# Reshaping a nanobody against NusA

The surface this nanobody covers on NusA, a transcription elongation factor from Thermoprotei, combines helices, strands and loops, with hydrophobic side chains lying among charged ones. Every structure and binding outcome here is computed, not measured.

Target sequence: MWEVKIPLDQICVRTGILCPRCQRLVDTGAVKRFEVDIMRALLELEGRADFKFLKDATYVKSIVSDNTIILLIEVKNANIQSRILTKLGRSLAEKIGKRVRVVNVANNNLRDIASQLVYPARVIGINTLWLPDGTIEHIVRIPRSDKRYLPLNTLTLENILSQITGMNVKIRMEG

Starting nanobody: EVQLVESGGGLVQAGGSLRLSCVASGIKLYFRIFAWYRQPPGNERDWVATIAFSVTDDADSVKGRFTVSRDNAKNTLYLQMNSLEPEDTATYYCWDTFTKIWGQGTLVTVSS

Computed backbone of the complex, before any changes:
Amino acid sequence: MWEVKIPLDQICVRTGILCPRCQRLVDTGAVKRFEVDIMRALLELEGRADFKFLKDATYVKSIVSDNTIILLIEVKNANIQSRILTKLGRSLAEKIGKRVRVVNVANNNLRDIASQLVYPARVIGINTLWLPDGTIEHIVRIPRSDKRYLPLNTLTLENILSQITGMNVKIRMEG
Amino acid sequence: EVQLVESGGGLVQAGGSLRLSCVASGIKLYFRIFAWYRQPPGNERDWVATIAFSVTDDADSVKGRFTVSRDNAKNTLYLQMNSLEPEDTATYYCWDTFTKIWGQGTLVTVSS
Repeated sequence: MWEVKIPLDQICVRTGILCPRCQRLVDTGAVKRFEVDIMRALLELEGRADFKFLKDATYVKSIVSDNTIILLIEVKNANIQSRILTKLGRSLAEKIGKRVRVVNVANNNLRDIASQLVYPARVIGINTLWLPDGTIEHIVRIPRSDKRYLPLNTLTLENILSQITGMNVKIRMEG
Repeated sequence: EVQLVESGGGLVQAGGSLRLSCVASGIKLYFRIFAWYRQPPGNERDWVATIAFSVTDDADSVKGRFTVSRDNAKNTLYLQMNSLEPEDTATYYCWDTFTKIWGQGTLVTVSS
């Protein structure tokens, strides 16, 4: 049976009794304690008909922002609708007790990932800047009027986007 | 498809060093958690080291002698083995904790 891919053993997550390997991943901080709850919720939800796509998905990482969890997930089905990801987020929130925003990172496209991450703020475009020291910077441009919609401060968003994409990402507020 | 391919094994004298590589394809290394295991002749696979994004961990038997690292641009994991002992003789495997996929292994033989 296919199941969502997670960095812990699925029986350990389902039971809440971690084997020595899984416990060591939590003890070292490789997997945060709250992420175990997210993974358990995903395993519970994958049995629902509207969430069968989870059986082909990979859990990537969860990031906490105030009372919101940003869930990064790889969903191989390129045609997965945003409304289904939103419904998944609501179903997870019911189990976790915090808001959950689901971001699909499978397409590895900075504009698409940034647009999902900052919604309802808008991404005007992406600029590439070659710096004098030879490094390349990717600038995600967002309207200044949308600053109030950002789920995290710009430094944190830059770090998340850089980690996801492997690029040097900066955010510029314009207008 | 996800594949892990180890290389860099060989014959080395006690006290020597080797650097093993594990090239990953079909996955991105960022946020992934990988481990190195070894299987001594006639024994089960033993955990050697784990590498996550910002943390590493290793078994007591190799602590201070082995170092794990990654090069995300090359999609490659490394195991630097120093001060090798005959007891380190084994087939070394890399392992993806998410997919549960193993590499095919690379043999390290440490002679006395």

Numbering runs sequentially along each chain, without an antibody scheme. Mutations are always in the binder, and NusA residues are marked as the target's.

## Step 1: T to V at position 97, F to H at position 98

Carrying these CDR3 mutations, the predicted complex appears more stable than the starting one. V97 keeps threonine's contact with target P7. H98 gives up target I6 but adds packing on V60 and a hydrogen bond to the Y59 backbone, which phenylalanine's ring cannot make. That bond may help, and both mutations stay.

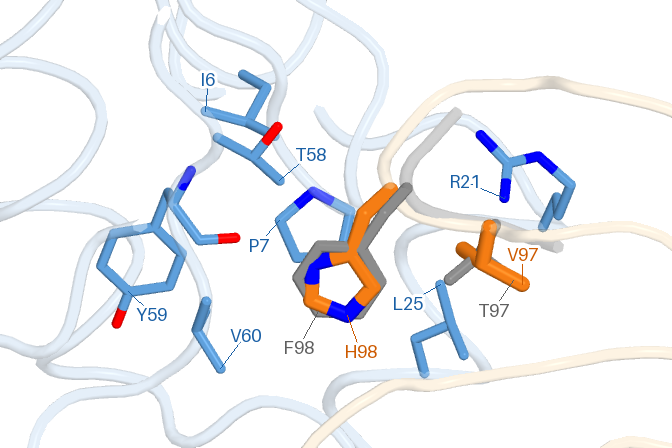
Positions 97 (T to V) and 98 (F to H) near target P7, Y59 and V60, with old side chains gray, new ones orange and target residues blue. Only one of the repeated predictions is pictured each time, with dashes for its possible hydrogen bonds; some don't hold up in repeat predictions, and the text doesn't count them.

## Step 2: Y to P at position 30, I to A at position 33

Following these CDR1 mutations, the binder is predicted to bind far less tightly. Y30 packs on target T165 and G166, and I33 on target A30. Neither smaller replacement holds a steady contact, and proline may also constrain the loop. The pair is dropped.

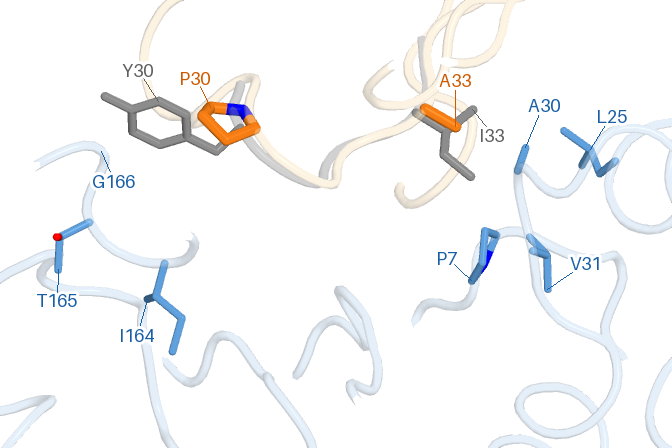
Positions 30 (Y to P) and 33 (I to A) near target A30, T165 and G166.

## Step 3: V to L at position 55, V to A at position 97

With this pair, the binder is expected to bind much less tightly. In CDR2, L55 shifts from target A30 to G29. A97 still meets target P7, with less hydrophobic surface to offer, and CDR1's contacts rearrange. Both valines stay.

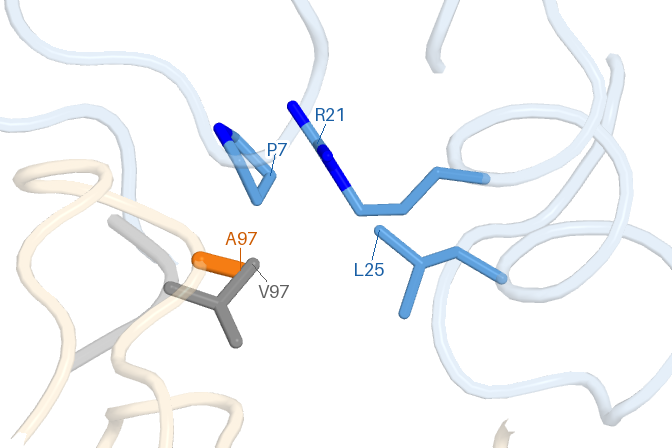
Position 97 (V to A) near target P7, R21 and L25.

## Step 4: K to R at position 28, H to Y at position 98

Predicted binding after these mutations is reduced. Yet R28 in CDR1 adds hydrogen bonds to the backbone of target V105 and I164, while Y98 packs more widely and moves its hydrogen bond from the target's Y59 backbone to V60. The contacts don't explain the decline, and neither mutation is kept.

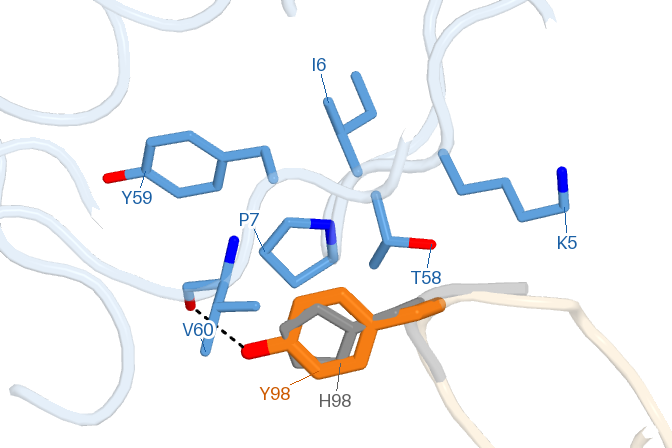
Position 98 (H to Y) near target I6, Y59 and V60.

## Step 5: G to W at position 26, T to R at position 99

Carrying these two, the modelled complex appears less stable than the best design so far. R99 gains a salt bridge with target E74, but W26 loses glycine's backbone hydrogen bond to target K76. Glycine may permit a CDR1 shape that tryptophan resists. Both are discarded.

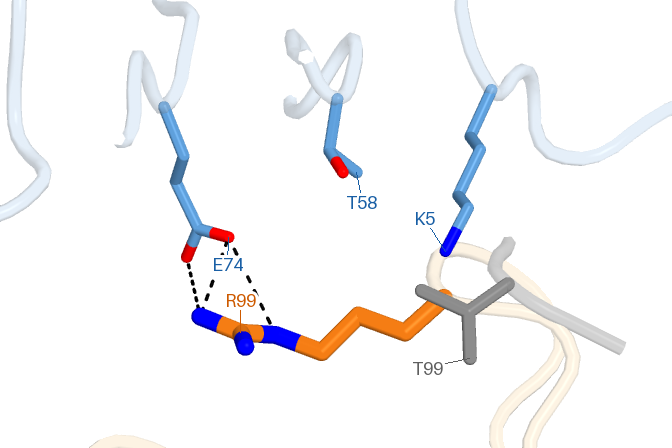
Position 99 (T to R) near target K5 and E74.

## Step 6: F to L at position 31, R to N at position 32, D to N at position 58

Following these mutations, the binder is predicted to bind far less tightly. L31 trades phenylalanine's broad packing for target V60 and V105. Neutral N32 loses the salt bridge to target E74, and N58 loses a backbone hydrogen bond to target R24. Any of these could be responsible, and none is kept.

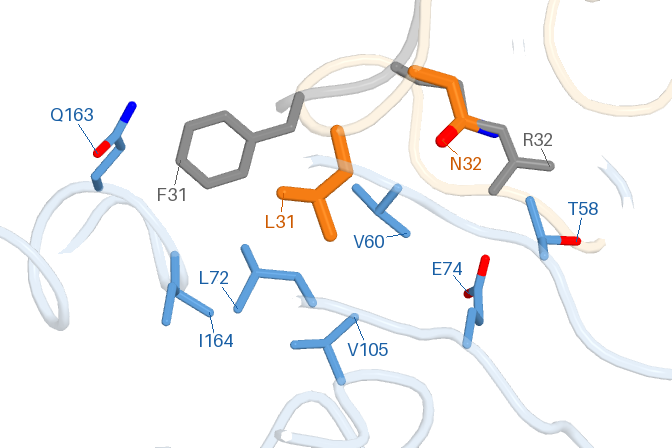
Positions 31 (F to L) and 32 (R to N) near target V60, E74 and V105.

## Step 7: F to L at position 31, F to Q at position 53, S to D at position 54

With this trio, the binder is expected to bind more tightly. L31 now nestles against target V60, L72 and I164, a hydrophobic patch suited to leucine. In CDR2, F53 has no steady contact at this stage, whereas Q53 hydrogen-bonds to target K61 and the Q163 backbone. D54 only grazes target K32.

All three carry forward. Leucine's presence here suggests that the previous step suffered from its other mutations.

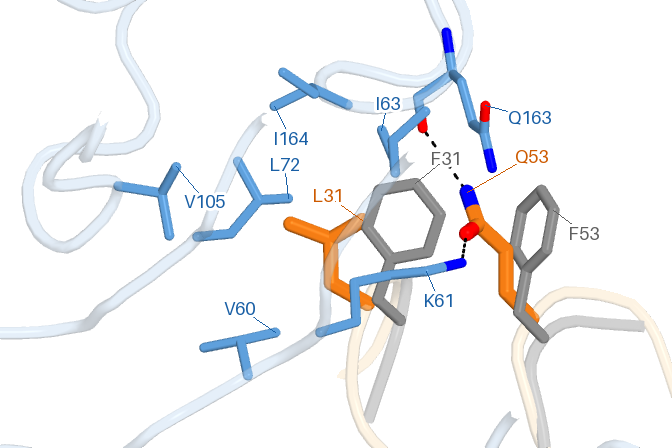
Positions 31 (F to L) and 53 (F to Q) near target V60, K61, L72, Q163 and I164.

## Step 8: L to M at position 31, D to P at position 54

Modelled binding after this pair is weaker. M31 keeps target L72 but exchanges V60 and I164 for K61, I63 and Q163. P54 makes no steady contact, and neighboring Q53 loses both hydrogen bonds, perhaps because proline reshapes CDR2. Both are set aside.

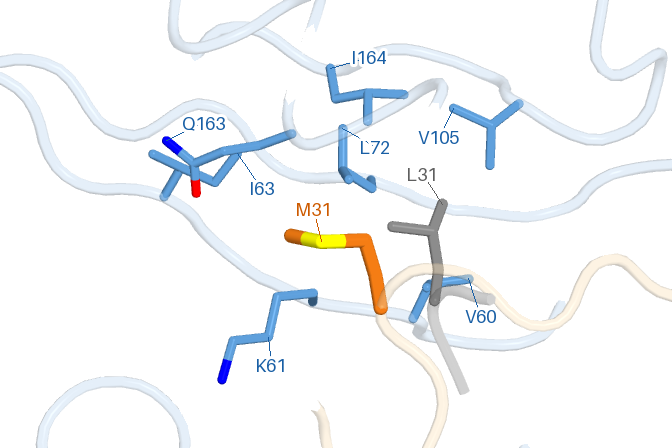
Position 31 (L to M) near target K61, I63, L72 and Q163.

## Step 9: L to S at position 31, R to S at position 32

Carrying two serines, the predicted complex appears far less stable. S31 merely brushes target V60, and S32 loses the salt bridge to target E74. Small and polar, serine seems to replace neither the packing nor the charge, so L31 and R32 remain.

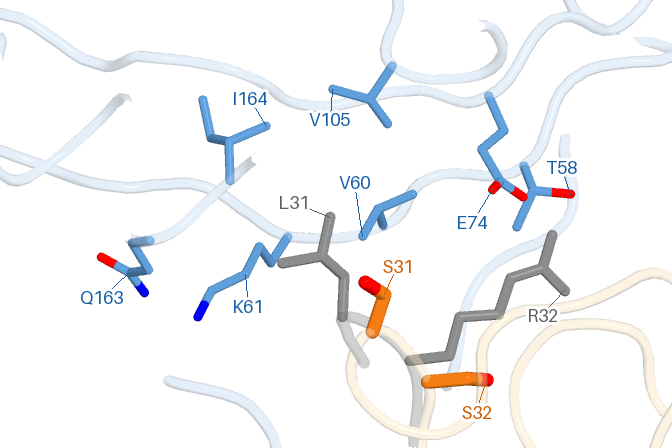
Positions 31 (L to S) and 32 (R to S) near target V60, E74 and I164.

## Step 10: Y to V at position 30, A to V at position 52, Q to W at position 53

Following these mutations, the binder is predicted to hold the target much less tightly. V30 gives up tyrosine's packing on target I164, T165 and G166 for glancing contact. W53 lies against target K61 and Q163 without glutamine's hydrogen bonds. V52 still meets target A30, but V55 no longer does, possibly through crowding. None is retained.

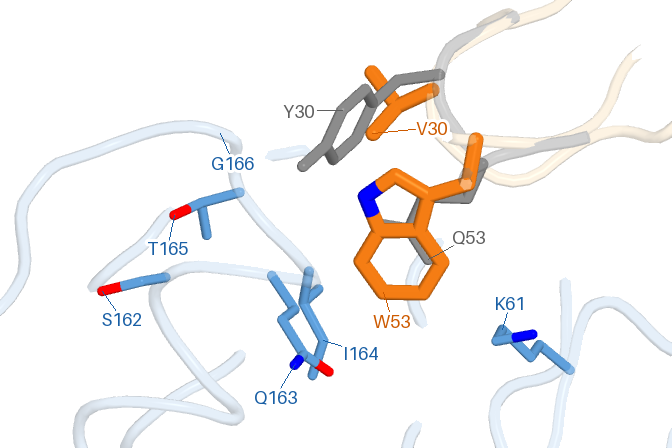
Positions 30 (Y to V) and 53 (Q to W) near target K61, Q163, I164 and T165.

## Step 11: D to Y at position 58, W to E at position 95, H to M at position 98

With these three, the binder is expected to bind less tightly. Y58 preserves the backbone hydrogen bond to target R24. In CDR3, E95 swaps packing on target R21 for a salt bridge, while M98 packs like histidine but loses the bond to target Y59. The new charge pair apparently cannot cover the losses, and all three are dropped.

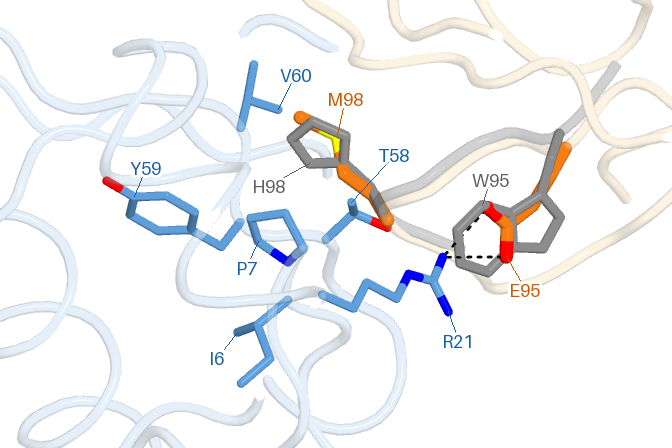
Positions 95 (W to E) and 98 (H to M) near target R21 and Y59.

## Step 12: R to Y at position 32, D to E at position 54, V to P at position 55

Computed binding after these mutations is sharply reduced. Y32 packs on target V60 but replaces the E74 salt bridge with a hydrogen bond. E54 stays peripheral. P55 leaves target A30, and D57 and D58 lose their bonds to target R24, suggesting a distorted CDR2. The set is discarded.

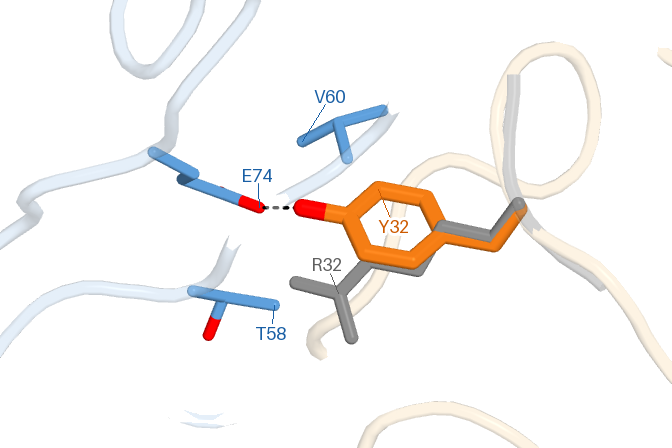
Position 32 (R to Y) near target V60 and E74.

## Step 13: Y to H at position 30, Q to V at position 53

Carrying this pair, the modelled complex appears about as stable as the best design so far. H30 keeps a ring against target I164 and T165 and adds a hydrogen bond to the I164 backbone. V53 loses both of glutamine's bonds. Gain and loss may cancel, or those bonds may matter little. Y30 and Q53 stay.

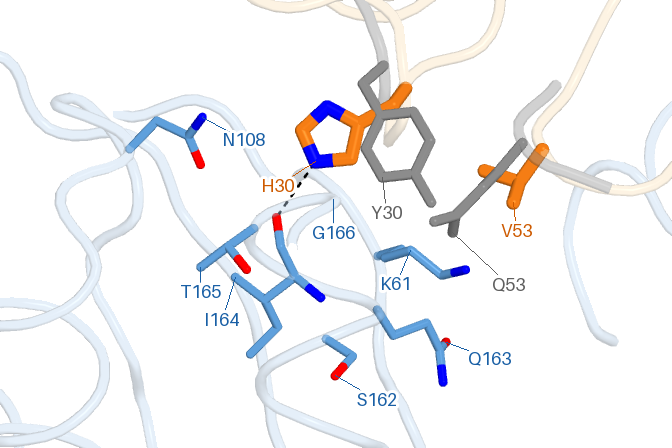
Positions 30 (Y to H) and 53 (Q to V) near target K61, I164 and T165.

## Step 14: I to Y at positions 27 and 33, T to Y at position 99

Following these mutations, the binder is predicted to bind far less tightly. Y27 loses a faint contact with target E74, while Y99 hydrogen-bonds to it. Y33 adds packing on target P7 and a bond to the A30 backbone. Elsewhere, Q53 loses its bond to target Q163 and H98 leaves target V60. The added bulk may disturb the fit, and none is kept.

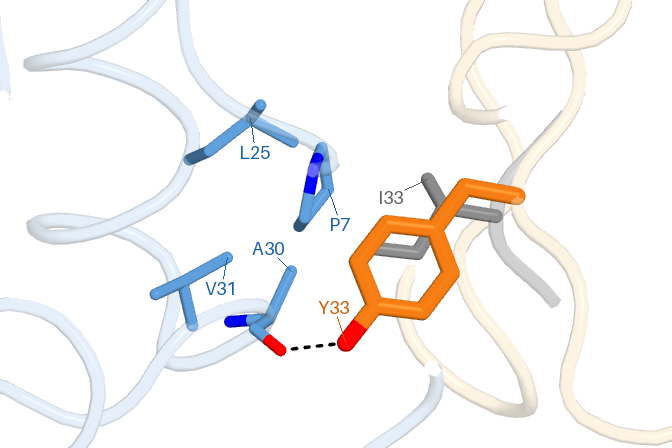
Position 33 (I to Y) near target P7 and A30.

## Step 15: Q to L at position 53, D to Q at position 54

With these CDR2 mutations, the binder is expected to bind less tightly. Leucine's side chain cannot hydrogen-bond to target K61 or Q163, and neither new residue holds a steady contact. V55 also slides from target A30 to T28. Both mutations are dropped.

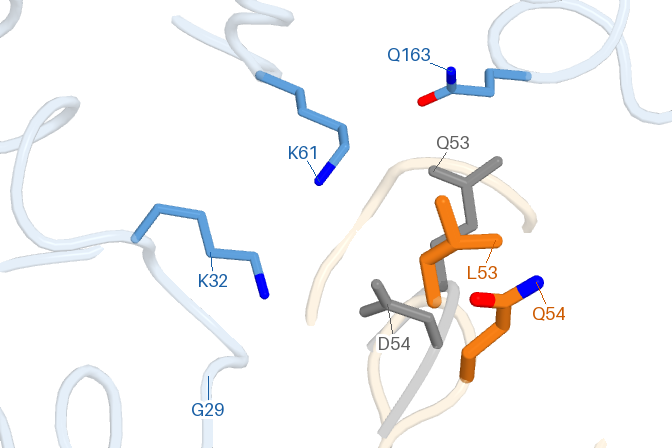
Positions 53 (Q to L) and 54 (D to Q) near target K32, K61 and Q163.

## What this target wants

The best design overall comes from step 7 and includes the mutations of step 1. It is predicted to bind far better than the start, with a confidently modelled interface.

Final nanobody: EVQLVESGGGLVQAGGSLRLSCVASGIKLYLRIFAWYRQPPGNERDWVATIAQDVTDDADSVKGRFTVSRDNAKNTLYLQMNSLEPEDTATYYCWDVHTKIWGQGTLVTVSS

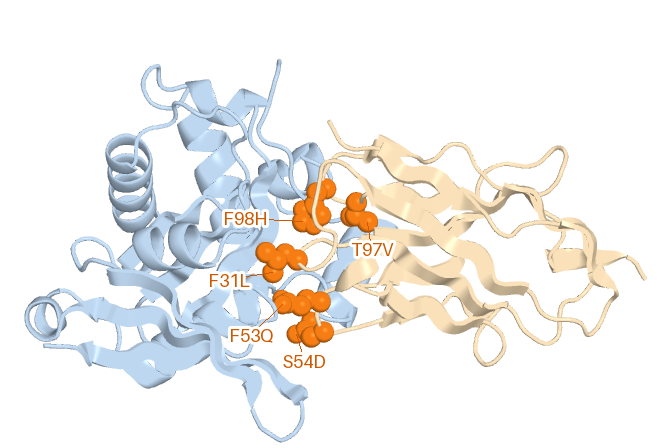
The final complex, with the target pale blue, the binder pale orange and changed side chains as orange spheres.

Because mutations always arrive together, individual preferences are inferences. In CDR1, the predictions favor a ring at 30 against target I164 and T165, leucine at 31 on the target's V60, L72 and I164 patch, and arginine at 32 opposite target E74.

Around target A30, they favor the modest hydrophobic side chains of I33, A52 and V55. Glutamine at 53 suits target K61 and Q163, though it may be replaceable, and D57 and D58 hold target R24. In CDR3, they favor W95 on target R21, V97 on target P7, and H98 bonding to the target's Y59 backbone.

The predictions argue against proline at 30, 54 or 55, losing the charge at 32, and adding bulk simply to gain contacts.